# Side-chain edits at the interface of a nanobody with BphR

The starting design is a 121-residue nanobody set against the GntR-type helix-turn-helix domain of BphR, a transcriptional regulator from Paraburkholderia xenovorans. All structures and binding outcomes here are computed, and none comes from an experiment.

Target sequence: RSLIEATFQRLRADIVEGRLAAGSRLAIEDLKSRYEVSGGTVREALSLLVANNLVQTQAQRGFHVTPM

Starting design: QVQLVESGGGSVQAGGSLRLSCAASGVTSGNWAMGWFRQAPGKQREFVAAILLSTGFTYYADSVKGRFTITRDNAKNTMYLQMDSLKPEDTAVYYCNAVRIISWNNYDKYWGQGTQVTVSS

Modelled complex:
């Protein structure tokens, strides 16, 4: 499995299981450290999470876990 | 500039099939994710399927797994949703989207106008 796919699944699991709280802010630099991956990997995993509505975008507010 | 145009919607009886297309000018392979959402009257919009263009990885909502297949034709810059074994509860307006994350405050996010799918009993 690609590193991007693995990172997506880890991030998805952390959201679904509440380790990353609903409504909380997701910072790319924190996710890089959390999963020990590059910024490019985090950005591609986030794009898929936004595309499946587990993460939301807001101008000047960055990325947030979708509220439950 | 990015434009997303859905097509292929229509009416079909339960058990039938449809293929939706999303022509995505300006969306090249690479760091884009593309997907499908649907919204039935009186309901919230819900996720259906998504594909990551860099790897071809696909992800589906549980309600459509095994019945719907998302694919991409890179030569035509077109994403498809093959919908088999359709049920009346699949009736909705189907929207495609495209997302690319550039930085913490810079992203591309686009929606199409939607295409109606109606599945009769």
């Amino acid at each position: 499995r690609s590193l991007i796919e693995a990172t997506f699944q880890r991030l998805r699991a952390d959201i679904v299981e509440g380790r990353l709280a609903a409504g909380s802010r997701l910072a790319i630099e924190d996710l890089k450290s959390r999963y020990e991956v590059s910024g490019g990997t985090v950005r591609e995993a986030l794009s898929l999470l936004v595309a499946n509505n587990l993460v939301q975008t807001q101008a000047q507010r960055g990325f947030h876990v979708t509220p439950m | 500039q990015v434009q997303l145009v859905e097509s292929g919607g229509g009416s079909v009886q339960a058990g039938g099939s449809l293929r939706l297309s999303c022509a995505a000018s300006g969306v090249t392979s690479g760091n884009w994710a593309m997907g499908w959402f649907r919204q039935a009257p009186g309901k919230q919009r819900e996720f259906v399927a998504a594909i990551l263009l860099s790897t071809g990885f696909t992800y589906y909502a549980d309600s459509v797994k095994g019945r719907f297949t998302i694919t991409r034709d890179n030569a035509k810059n077109t994403m498809y949703l093959q919908m088999d074994s359709l049920k009346p509860e699949d009736t909705a307006v189907y929207y495609c989207n495209a997302v690319r994350i550039i930085s913490w405050n810079n992203y591309d996010k686009y929606w199409g106008q939607g295409t109606q799918v109606t599945v009769s009993s």

Numbering runs sequentially along each chain, without an antibody scheme. In the binder's CDR2, Leu52, Phe57 and Tyr59 cover the target's helical Ile4, Glu5, Phe8 and Arg12, while Ser54 hydrogen-bonds to target Glu44. Ala33 of CDR1, framework Phe37 and Phe47, and Val99 and Ile101 of CDR3 line the target from Arg43 to Asn53. Tyr107, also in CDR3, reaches a target strand at Thr57.

Each mutant is made from, and compared with, the parent sequence, meaning the best design so far.

## Leucine 52 to methionine and serine 103 to isoleucine

This mutant is predicted to impair binding. In the parent, Leu52 rests on target Ile4 and Ser103 grazes target Ile28, Arg43 and Phe63. The mutant cannot be placed reliably, so contacts do not explain the loss.

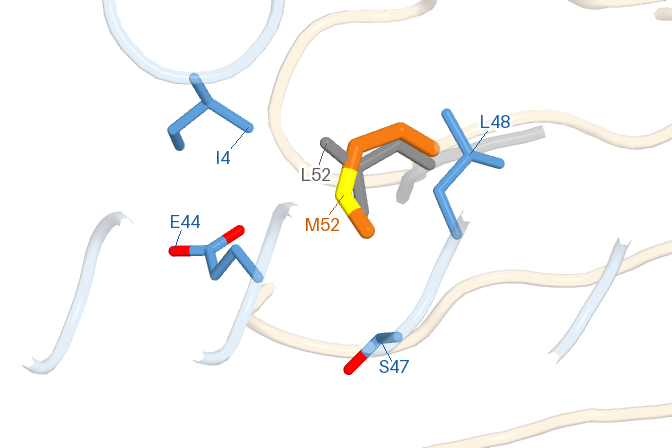
Leucine 52 to methionine, with the old side chain gray, the new one orange, and target Ile4, Glu44, Ser47 and Leu48 blue. Only one of the repeated predictions is pictured each time, with dashes for its possible hydrogen bonds; the text counts only contacts that most of the models share.

## Phenylalanine 57 to lysine and serine 103 to tryptophan

The pair is computed to be strongly unfavorable. Phe57 normally lies against target Glu5, Phe8 and Leu48, and the mutant's orientation is uncertain. Lysine may suit this largely nonpolar patch poorly, although the bulky Trp103 could contribute.

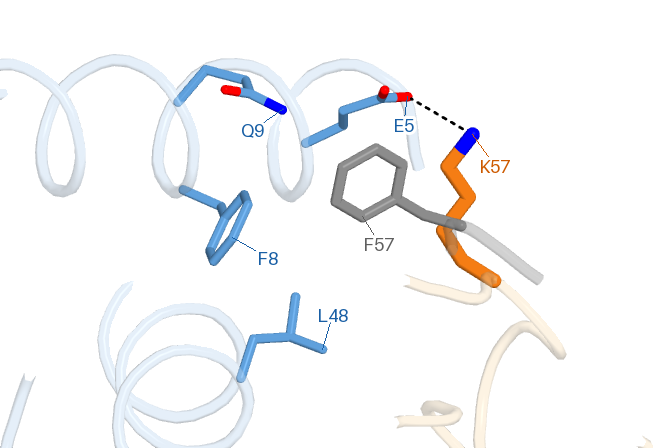
Phenylalanine 57 to lysine, beside target Glu5, Phe8, Gln9 and Leu48.

## Phenylalanine 57 to histidine and lysine 109 to threonine

By the model, this mutant is much less likely to bind. No dependable complex emerges. Since Lys109 only brushes target Val50 and Thr57, the likelier cause is the smaller, more polar ring facing target Phe8 and Leu48, but neither edit is isolated.

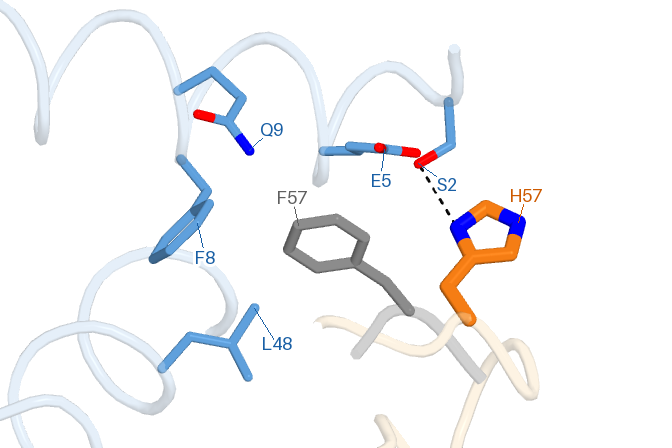
Phenylalanine 57 to histidine, near target Glu5, Phe8 and Leu48.

## Glycine 30 to asparagine and tryptophan 104 to glycine

Together these edits are predicted to improve binding, and both enter the parent sequence. Position 30 stays marginally in contact with target Glu44. Gly104 gives up tryptophan's faint contacts with target Arg25 and Gln60. Elsewhere, Lys109 gains a hydrogen bond to target Thr57 and Val99 leaves target Ala51. Shedding a poorly engaged ring may let CDR3 settle, though Asn30 may also matter.

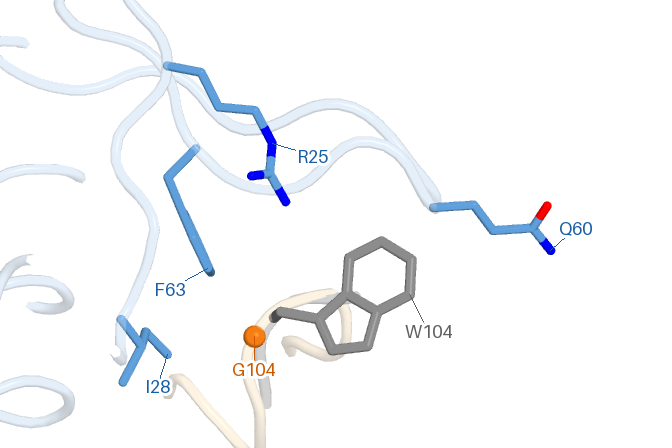
Tryptophan 104 to glycine, with target Arg25, Ile28, Gln60 and Phe63.

## Leucine 52 to arginine and tyrosine 107 to aspartate

Predicted binding is severely impaired. In the parent, Leu52 meets target Ile4 and Glu44, while Tyr107 spans target Thr57, Gln58, Ala59 and Phe63 and hydrogen-bonds to the Ala59 backbone. The mutant has no trustworthy placement; burying charge at either site could be costly.

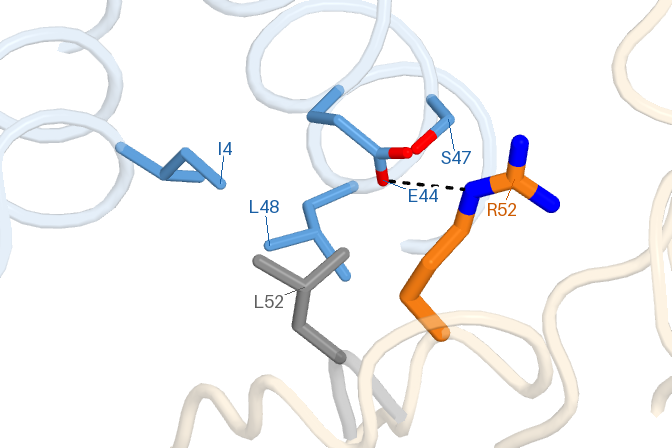
Leucine 52 to arginine, beside target Ile4, Glu44, Ser47 and Leu48.

## Leucine 52 to lysine and phenylalanine 57 to arginine

This combination is computed to be highly unfavorable. It replaces the hydrophobic side chains covering target Ile4, Phe8 and Leu48, and the new contacts are unresolved. Positive charge near target Glu5 and Glu44 apparently cannot compensate.

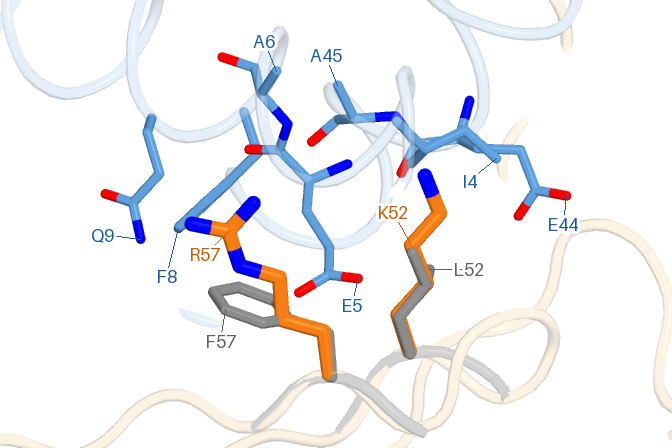
Leucine 52 to lysine and phenylalanine 57 to arginine, superimposed on the parent's placement, with target Ile4, Glu5, Phe8 and Glu44.

## Leucine 52 to histidine and serine 103 to valine

Binding becomes much less likely, by the model. His52 keeps leucine's partners, adds target Leu48 and hydrogen-bonds to Glu44. However, Val103 makes no lasting contact, and the hydrogen bonds from binder Tyr107 and Lys109 disappear. Losses along CDR3 may outweigh the local gain.

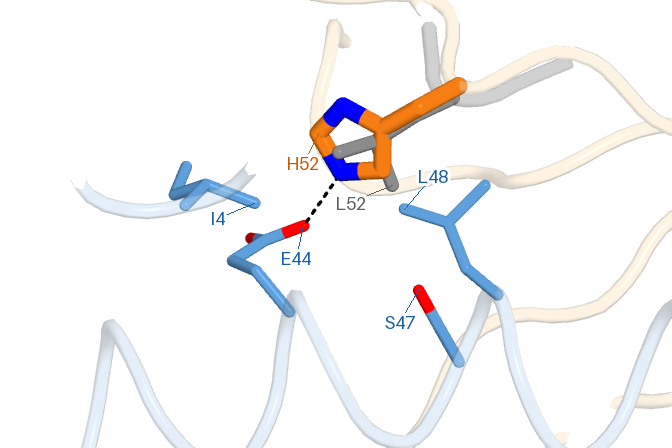
Leucine 52 to histidine, among target Ile4, Glu44, Ser47 and Leu48.

## Asparagine 97 to valine and tyrosine 107 to alanine

The computed effect is neutral, and the parent is retained. Position 97 still skims target Ala51. Ala107 keeps target Thr57 and Phe63 but loses Gln58 and Ala59. New hydrogen bonds from binder Asn105 and Asn106 to the target backbone at Gly62 and Gln60 may offset the missing ring.

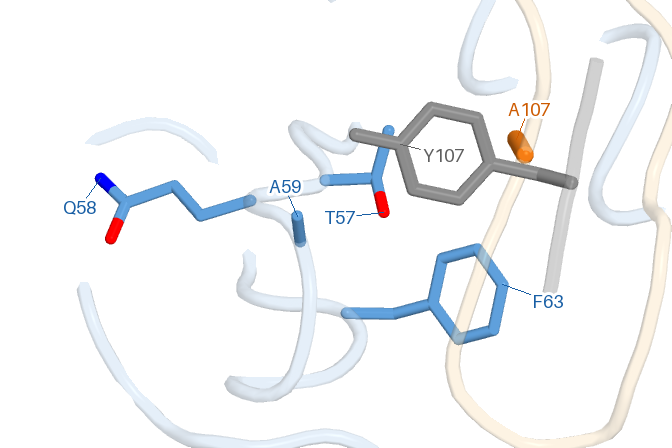
Tyrosine 107 to alanine, with target Thr57, Gln58, Ala59 and Phe63.

## Alanine 33 to phenylalanine

This single edit is predicted to impair binding greatly. The methyl group of Ala33 sits against target Ser47 and Leu48. The mutant finds no clear seat, probably because a phenyl ring cannot fit so close to the helix.

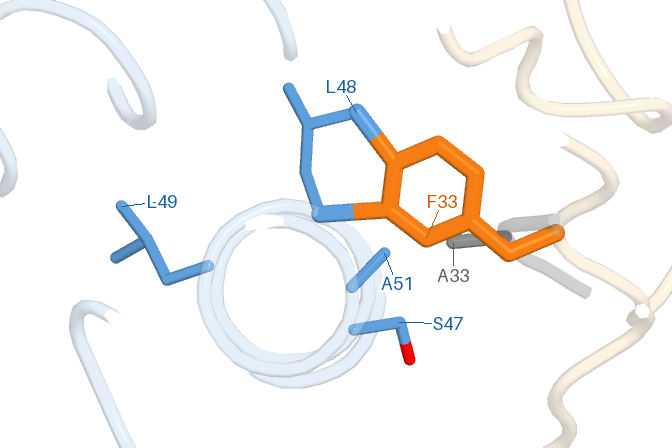
Alanine 33 to phenylalanine, facing target Ser47, Leu48, Leu49 and Ala51.

## Tyrosine 59 to methionine and isoleucine 101 to tyrosine

Predicted binding is essentially unchanged, and neither edit is kept. Met59 retains target Phe8 and gains Leu48, but loses the hydrogen bond to Arg12. Tyr101 keeps target Arg43 and trades Leu46, Ser47 and Phe63 for Ile28. Binder Asn105 newly engages target Ala27 and Ile28, perhaps balancing the losses.

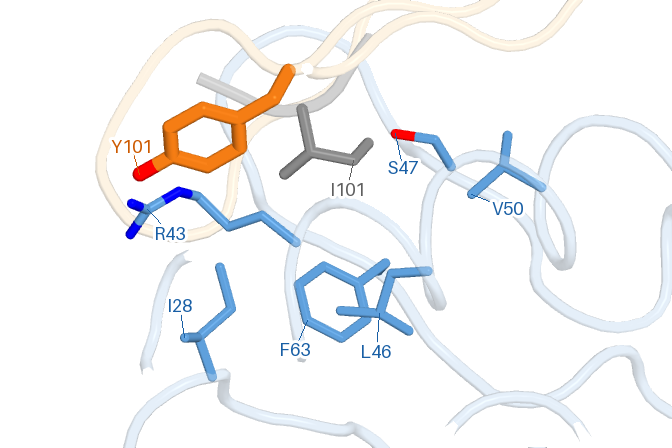
Isoleucine 101 to tyrosine, near target Ile28, Arg43, Leu46, Ser47 and Phe63.

## Tyrosine 107 to lysine

On its own, this edit is computed to be very unfavorable. Tyrosine's contacts from target Thr57 to Ala59 and with Phe63 give way to an ill-defined complex. Because alanine is tolerated here alongside Val97, the charge is a likelier cause than loss of the ring.

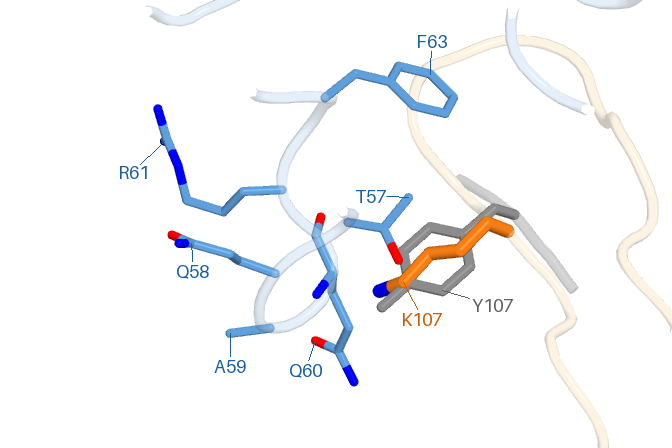
Tyrosine 107 to lysine, beside target Thr57, Gln58, Ala59 and Phe63.

## Leucine 52 to arginine and tyrosine 107 to serine

The model makes this mutant far less likely to bind. Its contacts cannot be assigned. Arginine again brings charge toward target Ile4, while serine offers little nonpolar surface to target Phe63; either could be responsible.

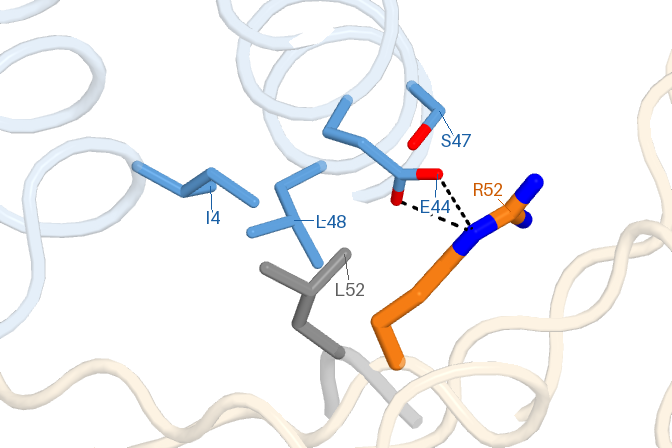
Leucine 52 to arginine, with target Ile4, Glu44, Ser47 and Leu48.

## Isoleucine 101 to phenylalanine

Phenylalanine here is predicted to impair binding. Ile101 nestles among target Arg43, Leu46, Ser47 and Phe63, whereas Phe101 holds only Arg43. Tyrosine loses the same contacts, suggesting that rings fit poorly and that the earlier mutant gains compensation elsewhere.

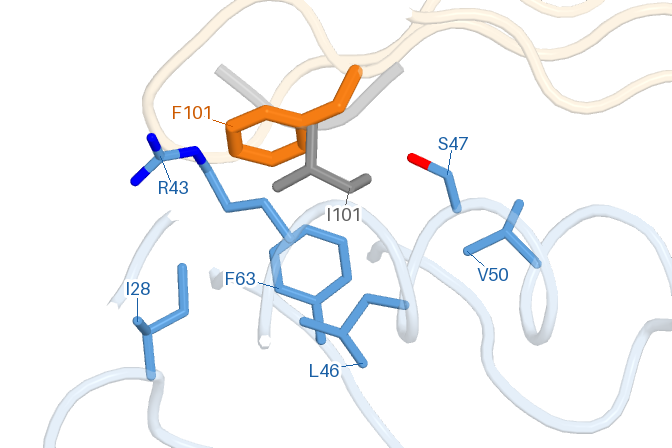
Isoleucine 101 to phenylalanine, among target Arg43, Leu46, Ser47 and Phe63.

## Serine 103 to isoleucine and glycine 104 to serine

These neighboring edits are computed to be unfavorable. Ile103 loses serine's light contacts, Ser104 only grazes the target, and Tyr107 loses its hydrogen bond to target Ala59. Larger residues may disturb this turn, although position 103 is never edited alone.

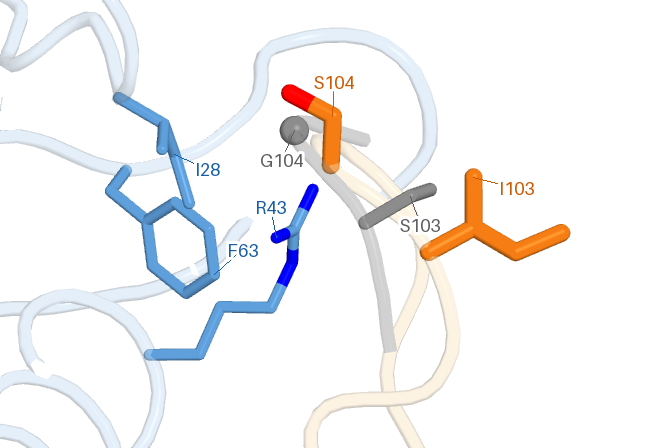
Serine 103 to isoleucine and glycine 104 to serine, near target Ile28, Arg43 and Phe63.

## Asparagine 106 to tyrosine and tyrosine 107 to methionine

This mutant is more likely to bind, by the model, and becomes the parent sequence. Where Asn106 has no stable partner, Tyr106 takes over target Gln58 and Ala59. Met107 reaches target Arg43, Leu46, Ser47 and Phe63, and its backbone hydrogen-bonds to Thr57. Leu52 also shifts from target Ile4 to Leu48. The edits seem to cooperate, with a ring covering the surface and a flexible nonpolar chain fitting between helix and strand.

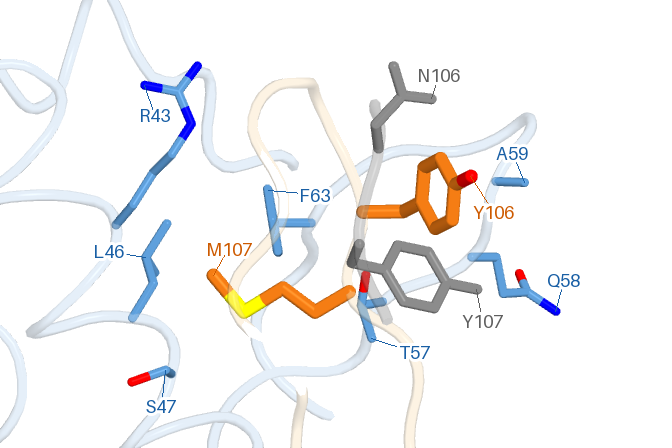
Asparagine 106 to tyrosine and tyrosine 107 to methionine, with target Arg43, Leu46, Ser47, Thr57, Gln58, Ala59 and Phe63.

## Isoleucine 102 to threonine

The edit is predicted to improve binding and is carried forward. Both residues only brush target Arg43, but the backbone of binder Ser103 now hydrogen-bonds to it. Threonine may therefore act indirectly, through the shape of the loop.

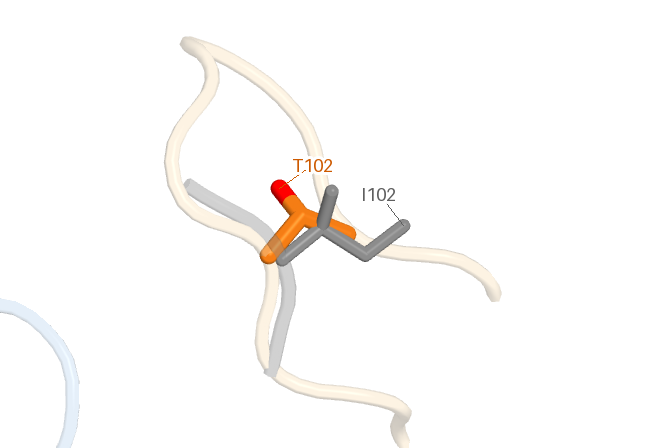
Isoleucine 102 to threonine, with no target residue close enough to draw.

## Threonine 58 to alanine and aspartate 108 to proline

Computed to be favorable, this pair joins the parent sequence. Neither position contacts the target consistently, before or after. Binder Lys109 exchanges its contact with target Thr57 for a hydrogen bond to the Val50 backbone. Proline may stiffen CDR3, but the contacts explain little.

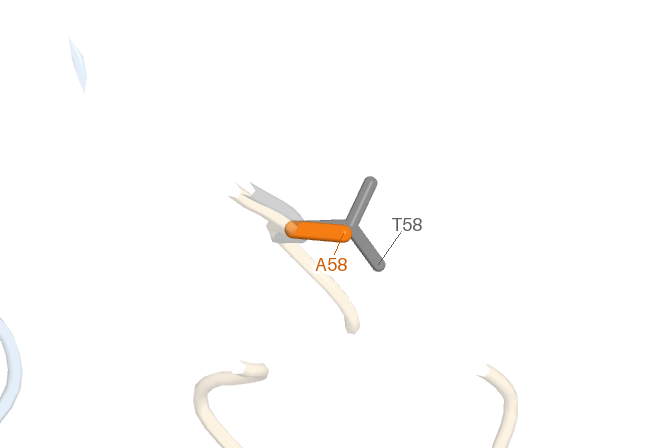
Threonine 58 to alanine, with no target residue within drawing range.

## The resulting design

The best design, predicted to be far more likely to bind than the start, carries Asn30, Ala58, Thr102, Gly104, Tyr106, Met107 and Pro108.

Final sequence: QVQLVESGGGSVQAGGSLRLSCAASGVTSNNWAMGWFRQAPGKQREFVAAILLSTGFAYYADSVKGRFTITRDNAKNTMYLQMDSLKPEDTAVYYCNAVRITSGNYMPKYWGQGTQVTVSS

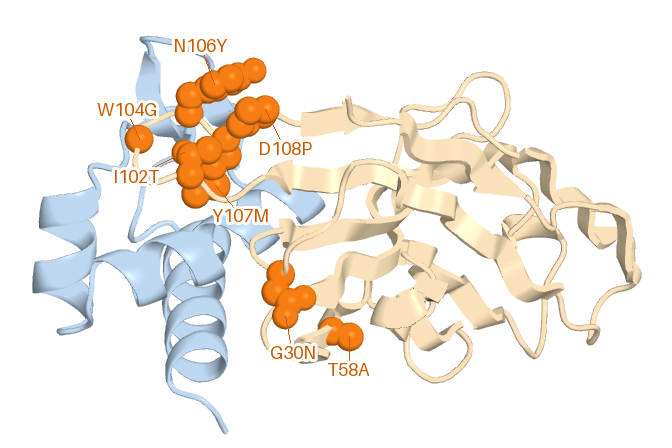
The whole final complex, with the target pale blue, the binder pale orange, and side chains that differ from the start as orange spheres.

## What the target asks of a binder

The predictions favor hydrophobic cover around target Phe8 and Leu48, supplied by Leu52 and Phe57, with a small Ala33 against the helix. Ser54 and Tyr59 add hydrogen bonds to target Glu44 and Arg12, although the latter appears replaceable. Binder Phe37, Phe47 and Val99 cover the region around target Ala51 but are never varied.

In CDR3, they favor aliphatic Ile101, small residues at 102 to 104 whose backbone hydrogen-bonds to target Arg43, and aromatic Tyr106 paired with flexible, nonpolar Met107. They disfavor bulk at 33, phenylalanine at 101 and lysine at 107. Charged or polar replacements at 52 and 57 also look best avoided, though that evidence comes entirely from paired edits.